Client: The target is UvrABC system protein like, from Mesangiospermae, and the binder is a nanobody. Residues are numbered sequentially along each chain.

Target sequence: MAHLRNSCYGEITPSVHSNVSIAGGGGVCMMSNTWKEEQHPSFITFISSFLRANSFRLNFVPISPDLIFNCGGLSVAFIFITNWDCHDTSPIFGRVQKLKGQFANLYVVVTLPTKEQKDSFGSSYFKYGMEFGRPIFVPVQDLEMGFEKIVKIAHARGVCKRQDIVSKLKDERERSVQGMDIFLKVVTSIPGIDNHDANALNQAIGSIEAIAKASKEFILESTDLSTDKAETITRFFRDPKFYLGPKII

Starting nanobody sequence: QVQLVESGGGLVQAGDSLRLSCAASGLDSDDYVMGWFRQAPGREREFVASITWSGGRTYGTDSVKGRFAISRDNAKNTMYLQMNSLKPEDTAVYYCAALELFNVGSIRDYWGQGTQVTVSS

The two are predicted to dock like this:
């Protein structure tokens, strides 16, 4: 199978460009204290301003990823490589392997402003990263584009999570209604069995499989069905010739 | 649309040589990295060798160093894996792969269907 991603994952970046507007609210950004100390102060100022403009609270905490976003009730972790070291790339993939086991929703955003860094990353990813399957690696041109992409991914994942929850609730309601409709259709297809009989069978026995296994005596003891109807039900499920169509006579 | 088609696999004896080919179509950028992976029965797929499209840089895993050589003919859009001094442990399905680095929203990888290499002792 081709490396198809879940549609929620594949739809998390509707825009390539830096003009990000996060409609519908924000959340919490947790930033590693260690990672913060490694960054130029002007970039931390940019991050703080960008988060505030998009209704995110920023907390500095001792976490193992570089960033964790909580948006729409979903936590998404990020490794944000702001200075790709062309000389020693294996520690980065070792860190990814470790955190991939600890965080279900992990992205690796990698800033590659030069052709040398791009080539170095490509070769290292080919060797170490293509077999990961997850997490998703996201190459970007510069630091500001990288952070804007991070916020956009986190917001899109939160929106997608809410939509998925709503869709599951709708499906559960529809499945409950469809399950009863299917039960009635199957059971009333038995000759002489009407909706009242099918409801009685549903209430007393509950499933088509259980009805198929039920004895005539059990059906009679559990329902108000007549002897003739109980006999027809047991024959219907046990006599293979019953399904071959109408008898000539 | 990128398509990768492997050829050149087969059954050989230990010490023999084979040359695998990967014919590529739809590659129109210097941003592709290409290479080979292999998967033996009951084992995880492993990296064998890679070559950058633009720089000609090559990289090979330790178990095949000195025996396997990767090359490419850009005029034919074809990558080769020359496999010399083959050992029974080289028996695997060999996959051609390509990696597109700067695409909107993701890294894209492309895979061939694989070609079987069997080395009998």
């Amino acid at each position: 199978m081709a490396h198809l991603r879940n549609s929620c994952y594949g739809e998390i970046t509707p825009s390539v460009h830096s003009n990000v507007s996060i409609a519908g609210g924000g959340g919490v950004c947790m930033m590693s204290n260690t990672w913060k100390e490694e960054q130029h102060p002007s970039f931390i100022t940019f991050i703080s301003s960008f988060l505030r403009a998009n209704s995110f609270r920023l907390n500095f905490v001792p976490i193992s990823p570089d960033l964790i976003f909580n948006c729409g009730g979903l936590s998404v972790a990020f490794i944000f490589i702001t200075n790709w070291d062309c000389h020693d790339t294996s520690p980065i993939f070792g860190r990814v392997q470790k955190l991939k086991g600890q965080f279900a929703n992990l992205y690796v955003v990698v800033t590659l402003p030069t052709k040398e860094q791009k080539d170095s990353f490509g070769s290292s990813y080919f060797k170490y990263g293509m077999e990961f399957g997850r997490p998703i690696f996201v190459p970007v041109q510069d630091l500001e584009m990288g952070f804007e992409k991070i916020v956009k991914i986190a917001h899109a994942r939160g929106v997608c999570k809410r939509q998925d929850i709503v869709s599951k609730l709708k499906d559960e309601r529809e499945r409950s209604v469809q399950g009863m409709d299917i039960f009635l259709k199957v059971v009333t297809s038995i000759p002489g069995i009407d909706n009242h009989d099918a409801n009685a069978l549903n209430q007393a026995i509950g499933s088509i499989e259980a009805i198929a296994k039920a004895s005539k005596e059990f059906i009679l003891e559990s329902t108000d069905l007549s002897t003739d109807k109980a006999e027809t039900i047991t024959r219907f499920f046990r006599d293979p010739k019953f399904y071959l169509g109408p008898k000539i006579i | 649309q990128v398509q990768l088609v492997e050829s050149g696999g087969g059954l050989v004896q230990a010490g023999d040589s084979l040359r695998l080919s990967c014919a590529a179509s739809g590659l129109d950028s210097d941003d592709y990295v290409m290479g080979w992976f292999r998967q033996a029965p009951g084992r995880e797929r492993e990296f064998v060798a890679s070559i950058t499209w633009s720089g000609g840089r090559t990289y090979g895993t330790d178990s095949v160093k000195g025996r396997f050589a990767i090359s490419r003919d850009n005029a034919k859009n074809t990558m080769y894996l020359q496999m010399n001094s083959l050992k029974p442990e080289d028996t695997a399905v060999y996959y051609c792969a390509a990696l597109e680095l700067f695409n909107v929203g993701s890294i894209r990888d492309y895979w061939g269907q694989g070609t079987q290499v069997t080395v009998s002792s």

Consultant: Structures and binding outcomes here are all model predictions, not measurements, so experiments may show something different.

Client: The first variant is V33I/M34L/T52S/G55T. In the parent, V33 in CDR1 lies against the target's G122 and F126, and its neighbor M34 just grazes F126. In CDR2, T52 only grazes the target's S123, and G55 has no steady contact. In which direction does the set shift affinity?

Consultant: Upward; predicted affinity rises, and this variant becomes the parent. I33 and L34 keep the old contacts. The change is in CDR2, where S52 and T55 each hydrogen-bond to D119 on a target helix. The pose also shifts, and the binder's R57 now forms a salt bridge with D119. A likely reason is that polar and positively charged side chains suit an acidic residue, though the four mutations can't be separated.

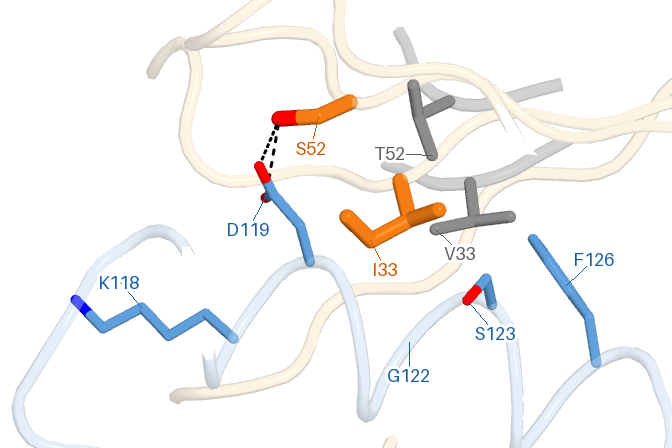
Close-up of V33I and T52S, with old side chains in gray, new ones in orange, and the target's K118, D119, G122, S123 and F126 in blue. Only one of the repeated predictions is pictured each time, with dashes for its possible hydrogen bonds; a bond that most other predictions lack is treated as absent in the text.

Client: Next is G35W/F102Y/G105F/S106T. G35, at the end of CDR1, only brushes the target's F126. F102 in CDR3 is well buried against L112, K118, P139, V140 and Q141. G105 touches nothing steadily, and S106 lightly meets I136 and F137. How does the variant fare against the parent?

Consultant: It fares far worse by prediction, so the parent stands. The model can't place this variant reliably, so there are no new contacts to interpret. One plausible cause is bulk, since two glycines become large aromatics, but the set doesn't show which mutation does the damage.

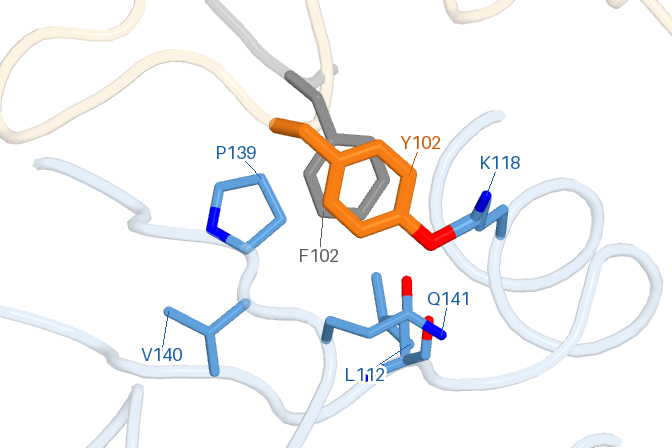
Close-up of F102Y with the target's L112, K118, P139, V140 and Q141.

Client: Now S106G/D109V, both in CDR3. S106 still grazes I136 and F137 on a target strand, while D109 sits against M130 in a target loop. Is this pair likely to hurt the interaction?

Consultant: No, it is predicted to help, and the pair is carried forward. The contacts don't explain why. G106 makes only slight contact with the target's Y9 and F137, V109 lightly touches Y125 and M130, and F102 loses L112. Perhaps an uncharged side chain is more at home than aspartate beside M130, but the credit belongs to the pair.

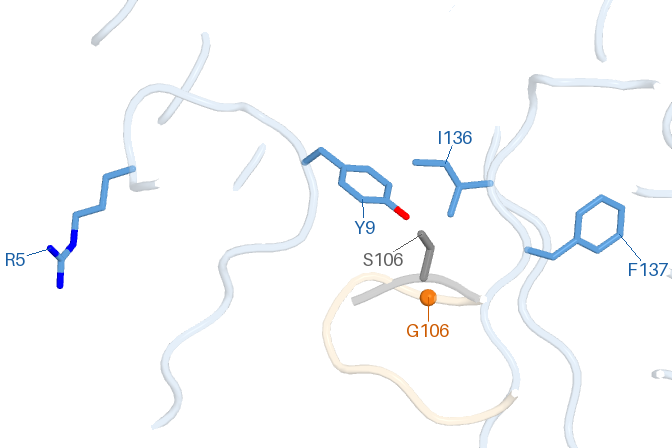
Close-up of S106G with the target's R5, Y9, I136 and F137.

Client: The next variant is L34Y/S50M/R57Q/F102V. L34 grazes the target's F126, and S50 in CDR2 rests on the same ring. R57 holds its salt bridge with D119, and F102 covers K118, P139, V140 and Q141. Good or bad for binding?

Consultant: Bad, and by a large predicted margin; the parent is unchanged. Y34 still only grazes F126, while M50 reaches both S123 and F126. Q57 merely skims D119, and V102 has no steady contact at all. The likely reason is lost contact: glutamine has no charge to pair with D119, and valine is much smaller than phenylalanine. The shares can't be divided among the four.

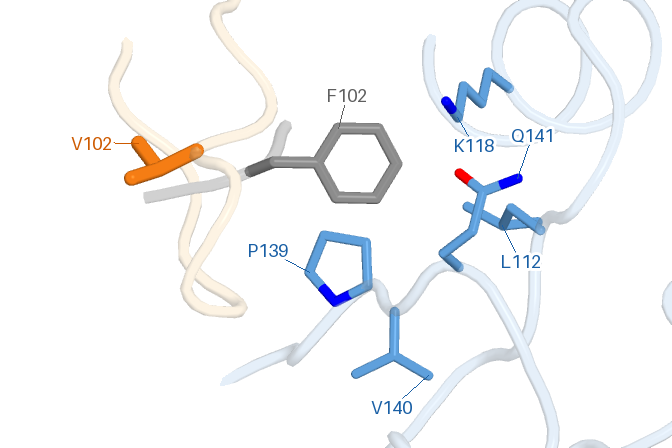
Close-up of F102V with the target's L112, K118, P139, V140 and Q141.

Client: S52K comes alone. S52 hydrogen-bonds to the target's D119 and lies against it. Which way does the mutation shift affinity?

Consultant: Downward, and sharply, according to the prediction, so S52 stays. K52 does form a salt bridge with D119, but T55 loses its hydrogen bond there and its contact with K115. The new charge pair evidently doesn't make up for the rest. Perhaps a second positive charge beside the binder's R57, already paired with D119, is unwelcome.

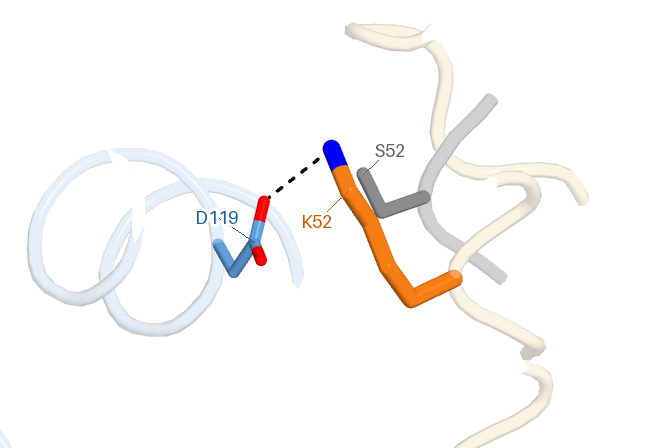
Close-up of S52K with the target's D119.

Client: Then L34E/S50D/L99V/I107L. L34 and S50 both meet the target's F126, L34 only lightly. In CDR3, L99 nestles among G122, Y125 and F126, and I107 fills a greasy patch of F121, Y125, F137 and P139. How does this variant compare with the parent?

Consultant: It is predicted to fare worse, and the parent stays. E34 still skims F126, and D50 gains a hydrogen bond to S123. V99 trades G122 for M130. L107 keeps all four contacts and adds a backbone-to-backbone hydrogen bond with F137. Elsewhere, S52 comes away from D119 and Y59 from S123. These gains and losses don't settle the matter, though two new acidic groups near the F126 ring are a possible cause.

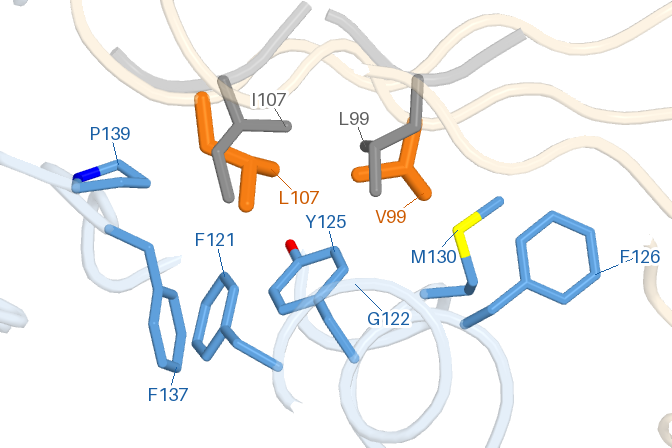
Close-up of I107L and L99V with the target's F121, G122, Y125, F126, M130, F137 and P139.

Client: S54Y/R57Y/F102Y/G106K follows. S54 in CDR2 lightly touches the target's K115 and D119, and R57 is paired with D119. F102 covers K118, P139, V140 and Q141, and G106 just reaches Y9 and F137. Would this variant hurt the interaction?

Consultant: Yes, it is expected to weaken it, so none of the four is kept. Y54, Y102 and K106 all end up without steady contact. Y57 still lies against D119, but the salt bridge is gone, as it must be with an uncharged side chain. S50 gains a hydrogen bond to S123, which doesn't appear to compensate. The loss belongs to the set, not to any one mutation.

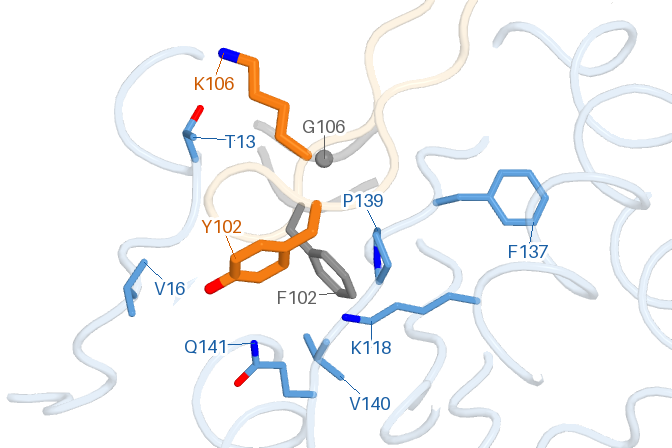
Close-up of F102Y and G106K with the target's T13, V16, K118, F137, P139, V140 and Q141.

Client: G35M is another single mutation. G35 has no side chain and only brushes the target's F126. Good or bad?

Consultant: Bad, with a large predicted loss; G35 remains. M35 makes fuller contact with F126, but the whole pose shifts. I33 and S50 lose F126, and S52 loses D119. New salt bridges from the binder's D30 to K115 and D31 to K118 don't rescue it. The likely reason is size: a long side chain where there was none pushes its neighbors out of place.

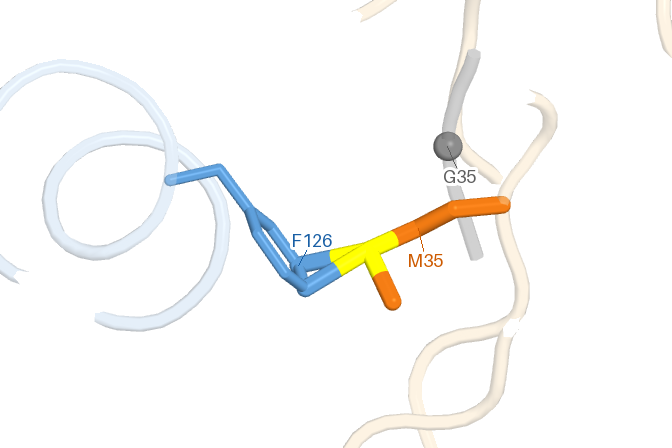
Close-up of G35M with the target's F126.

Client: Next is S54G/T55K. S54 skims the target's K115 and D119, while T55 sits against K115 and hydrogen-bonds to D119. In which direction does affinity move?

Consultant: Neither; predicted affinity is about the same, and the parent is kept. G54 and K55 both touch K115 only lightly, and the hydrogen bond to D119 is gone. In return, the binder's D31 forms a salt bridge with K118. That new pairing of opposite charges may offset the loss.

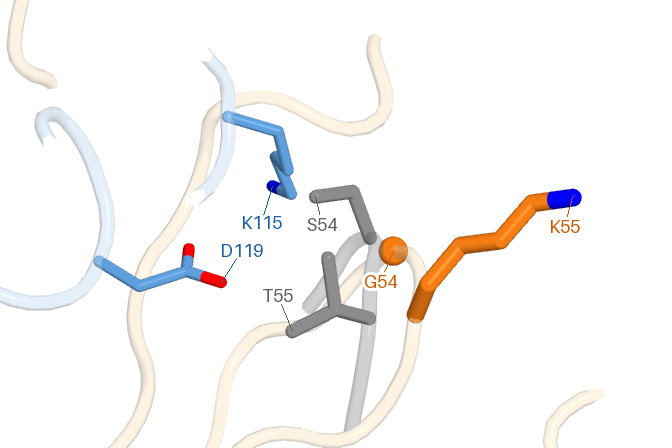
Close-up of T55K and S54G with the target's K115 and D119.

Client: I107V changes one CDR3 residue. I107 lies against F121 and Y125 on the target's helix and F137 and P139 on its strand. How does the variant fare against the parent?

Consultant: Better, by prediction, and it becomes the new parent. V107 keeps all four contacts and gains a backbone-to-backbone hydrogen bond with F137. D31 also pairs with K118, and V109 settles more firmly on M130. Valine is slightly smaller but just as greasy, so it may simply fit better. The hydrogen bond can't be the whole story, because L107 showed it too, in a variant that lost.

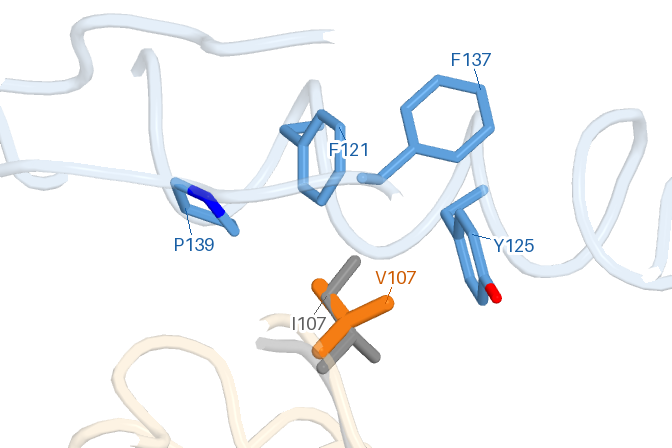
Close-up of I107V with the target's F121, Y125, F137 and P139.

Client: Now Y32F/L99R/F102W/V107P. Y32 in CDR1 has no steady contact. L99 lies against the target's G122, Y125 and F126, F102 covers K118, P139, V140 and Q141, and V107 is as you just described. Is this likely to hurt the interaction?

Consultant: Yes, severely, according to the prediction, and the parent stands. F32 still touches nothing steadily. R99 loses G122, W102 keeps only K118 and P139, and P107 keeps only Y125, without the backbone hydrogen bond. V104 also loses its own backbone hydrogen bond to the target's K149. Proline's rigid ring is a poor fit for a position that pairs through its backbone, but it is only one of four suspects.

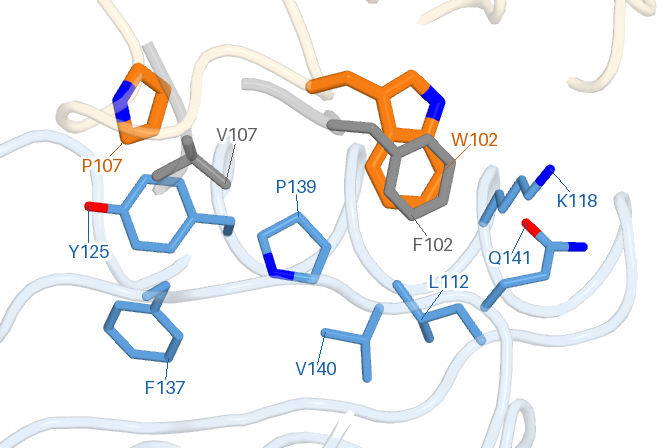
Close-up of F102W and V107P with the target's L112, K118, Y125, F137, P139, V140 and Q141.

Client: Y59D is in CDR2. Y59 lies across the target's S123 and K127 and hydrogen-bonds to K127. Good or bad for binding?

Consultant: Neither; the model expects about equal binding, and Y59 is retained. D59 hydrogen-bonds to S123 and forms a salt bridge with K127. An acidic group opposite a lysine plausibly makes up for the lost aromatic surface.

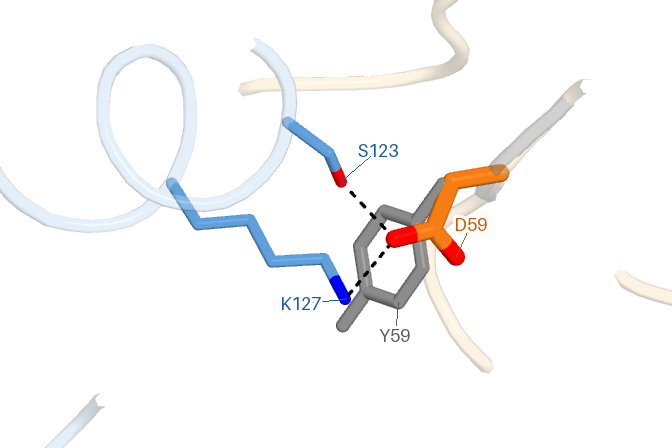
Close-up of Y59D with the target's S123 and K127.

Client: I33V restores the starting residue in CDR1. I33 rests on the target's G122 and F126. Which way does affinity go?

Consultant: Neither way; predicted affinity is about unchanged, and I33 stays. V33 meets the same two residues. Both side chains are greasy and similar in size, so either seems to serve. That also suggests V33I contributed little to the first variant's gain.

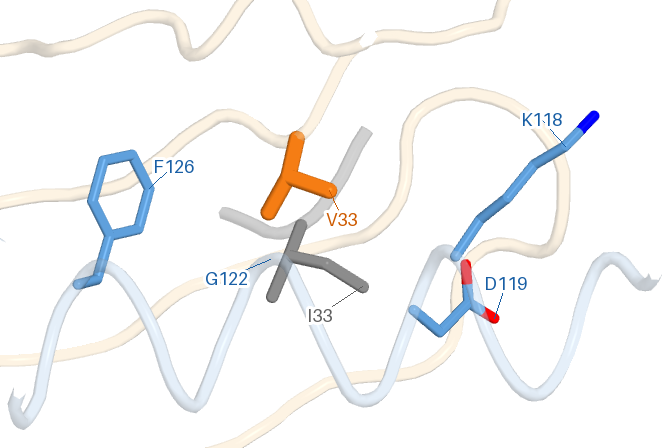
Close-up of I33V with the target's K118, D119, G122 and F126.

Client: L101T/V104L is next, both in CDR3. L101 lies against the target's K118 and F121, and V104 makes a backbone hydrogen bond to K149. How does it compare with the parent?

Consultant: Far worse, by prediction, so both residues stay. T101 keeps F121 but loses K118. L104 moves onto the target's P14 and no longer hydrogen-bonds to K149. D31's salt bridge with K118 also disappears. Threonine is more polar than leucine and so less suited to F121, but the pair leaves the blame shared.

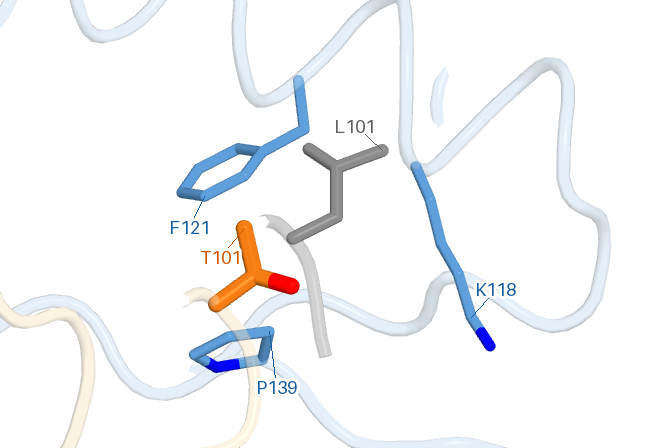
Close-up of L101T with the target's K118, F121 and P139.

Client: And L99R/F102Y? L99 sits among G122, Y125 and F126, and F102 against K118, P139, V140 and Q141. Would it hurt?

Consultant: Yes, badly, by prediction, and the parent holds. The model finds no dependable placement, so the contacts can't be compared. A charged arginine in L99's greasy surroundings is a likely problem, though F102Y may share the blame.

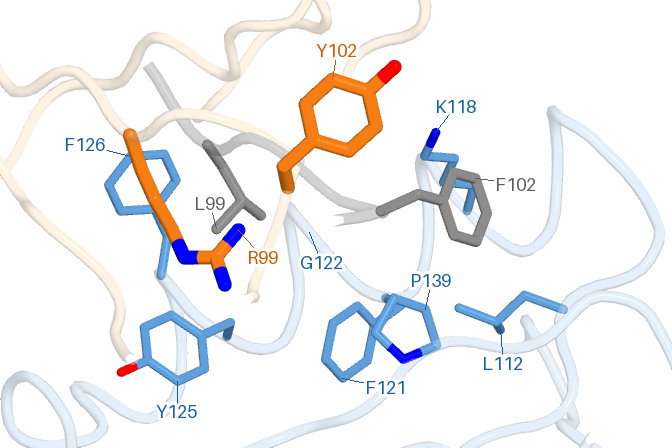
Close-up of L99R and F102Y with the target's L112, K118, F121, G122, Y125, F126 and P139.

Client: Which design is best overall?

Consultant: The parent that gained I107V. It carries V33I, M34L, T52S, G55T, S106G, I107V and D109V, and is predicted to bind far better than the start.

Final nanobody sequence: QVQLVESGGGLVQAGDSLRLSCAASGLDSDDYILGWFRQAPGREREFVASISWSTGRTYGTDSVKGRFAISRDNAKNTMYLQMNSLKPEDTAVYYCAALELFNVGGVRVYWGQGTQVTVSS

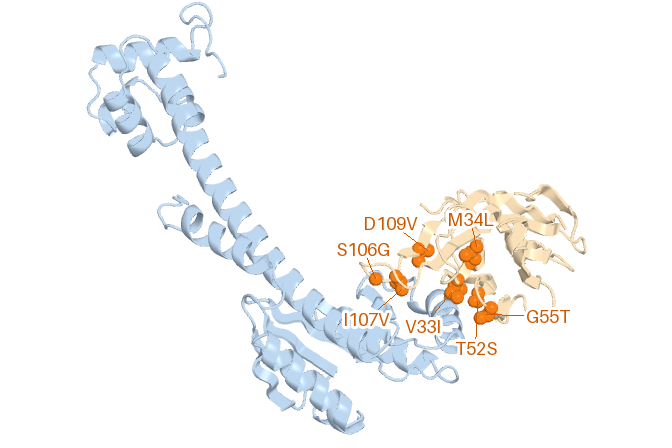
The whole final complex, with the target in pale blue, the binder in pale orange, and the side chains that differ from the start as orange spheres.

Client: So what does this target want from a binder?

Consultant: The predictions favor a greasy CDR3 beside a polar, charged CDR2. At 107, a compact greasy side chain suits F121, Y125, F137 and P139; valine beats isoleucine on its own, while leucine and proline appeared only in losing sets. Keep leucine at 99 and 101 and phenylalanine at 102. Every replacement tried there lost, though always in company, so the evidence is suggestive rather than clean.

Around the target's D119, small polar residues at 52 and 55 and arginine at 57 look favorable. Avoid lysine at 52, which fails alone. Lysine at 55 is tolerated alongside glycine at 54. Losing R57's charge occurred only in losing sets.

Position 59 needs a partner for K127, and tyrosine or aspartate will do. Position 33 accepts valine or isoleucine. Keep glycine at 35: methionine there fails alone, even with more contact. G106 and V109 are favored as a pair, but their separate worth is unknown.

The broader lesson is that a new salt bridge or a fuller contact doesn't guarantee a better design if its neighbors lose their places.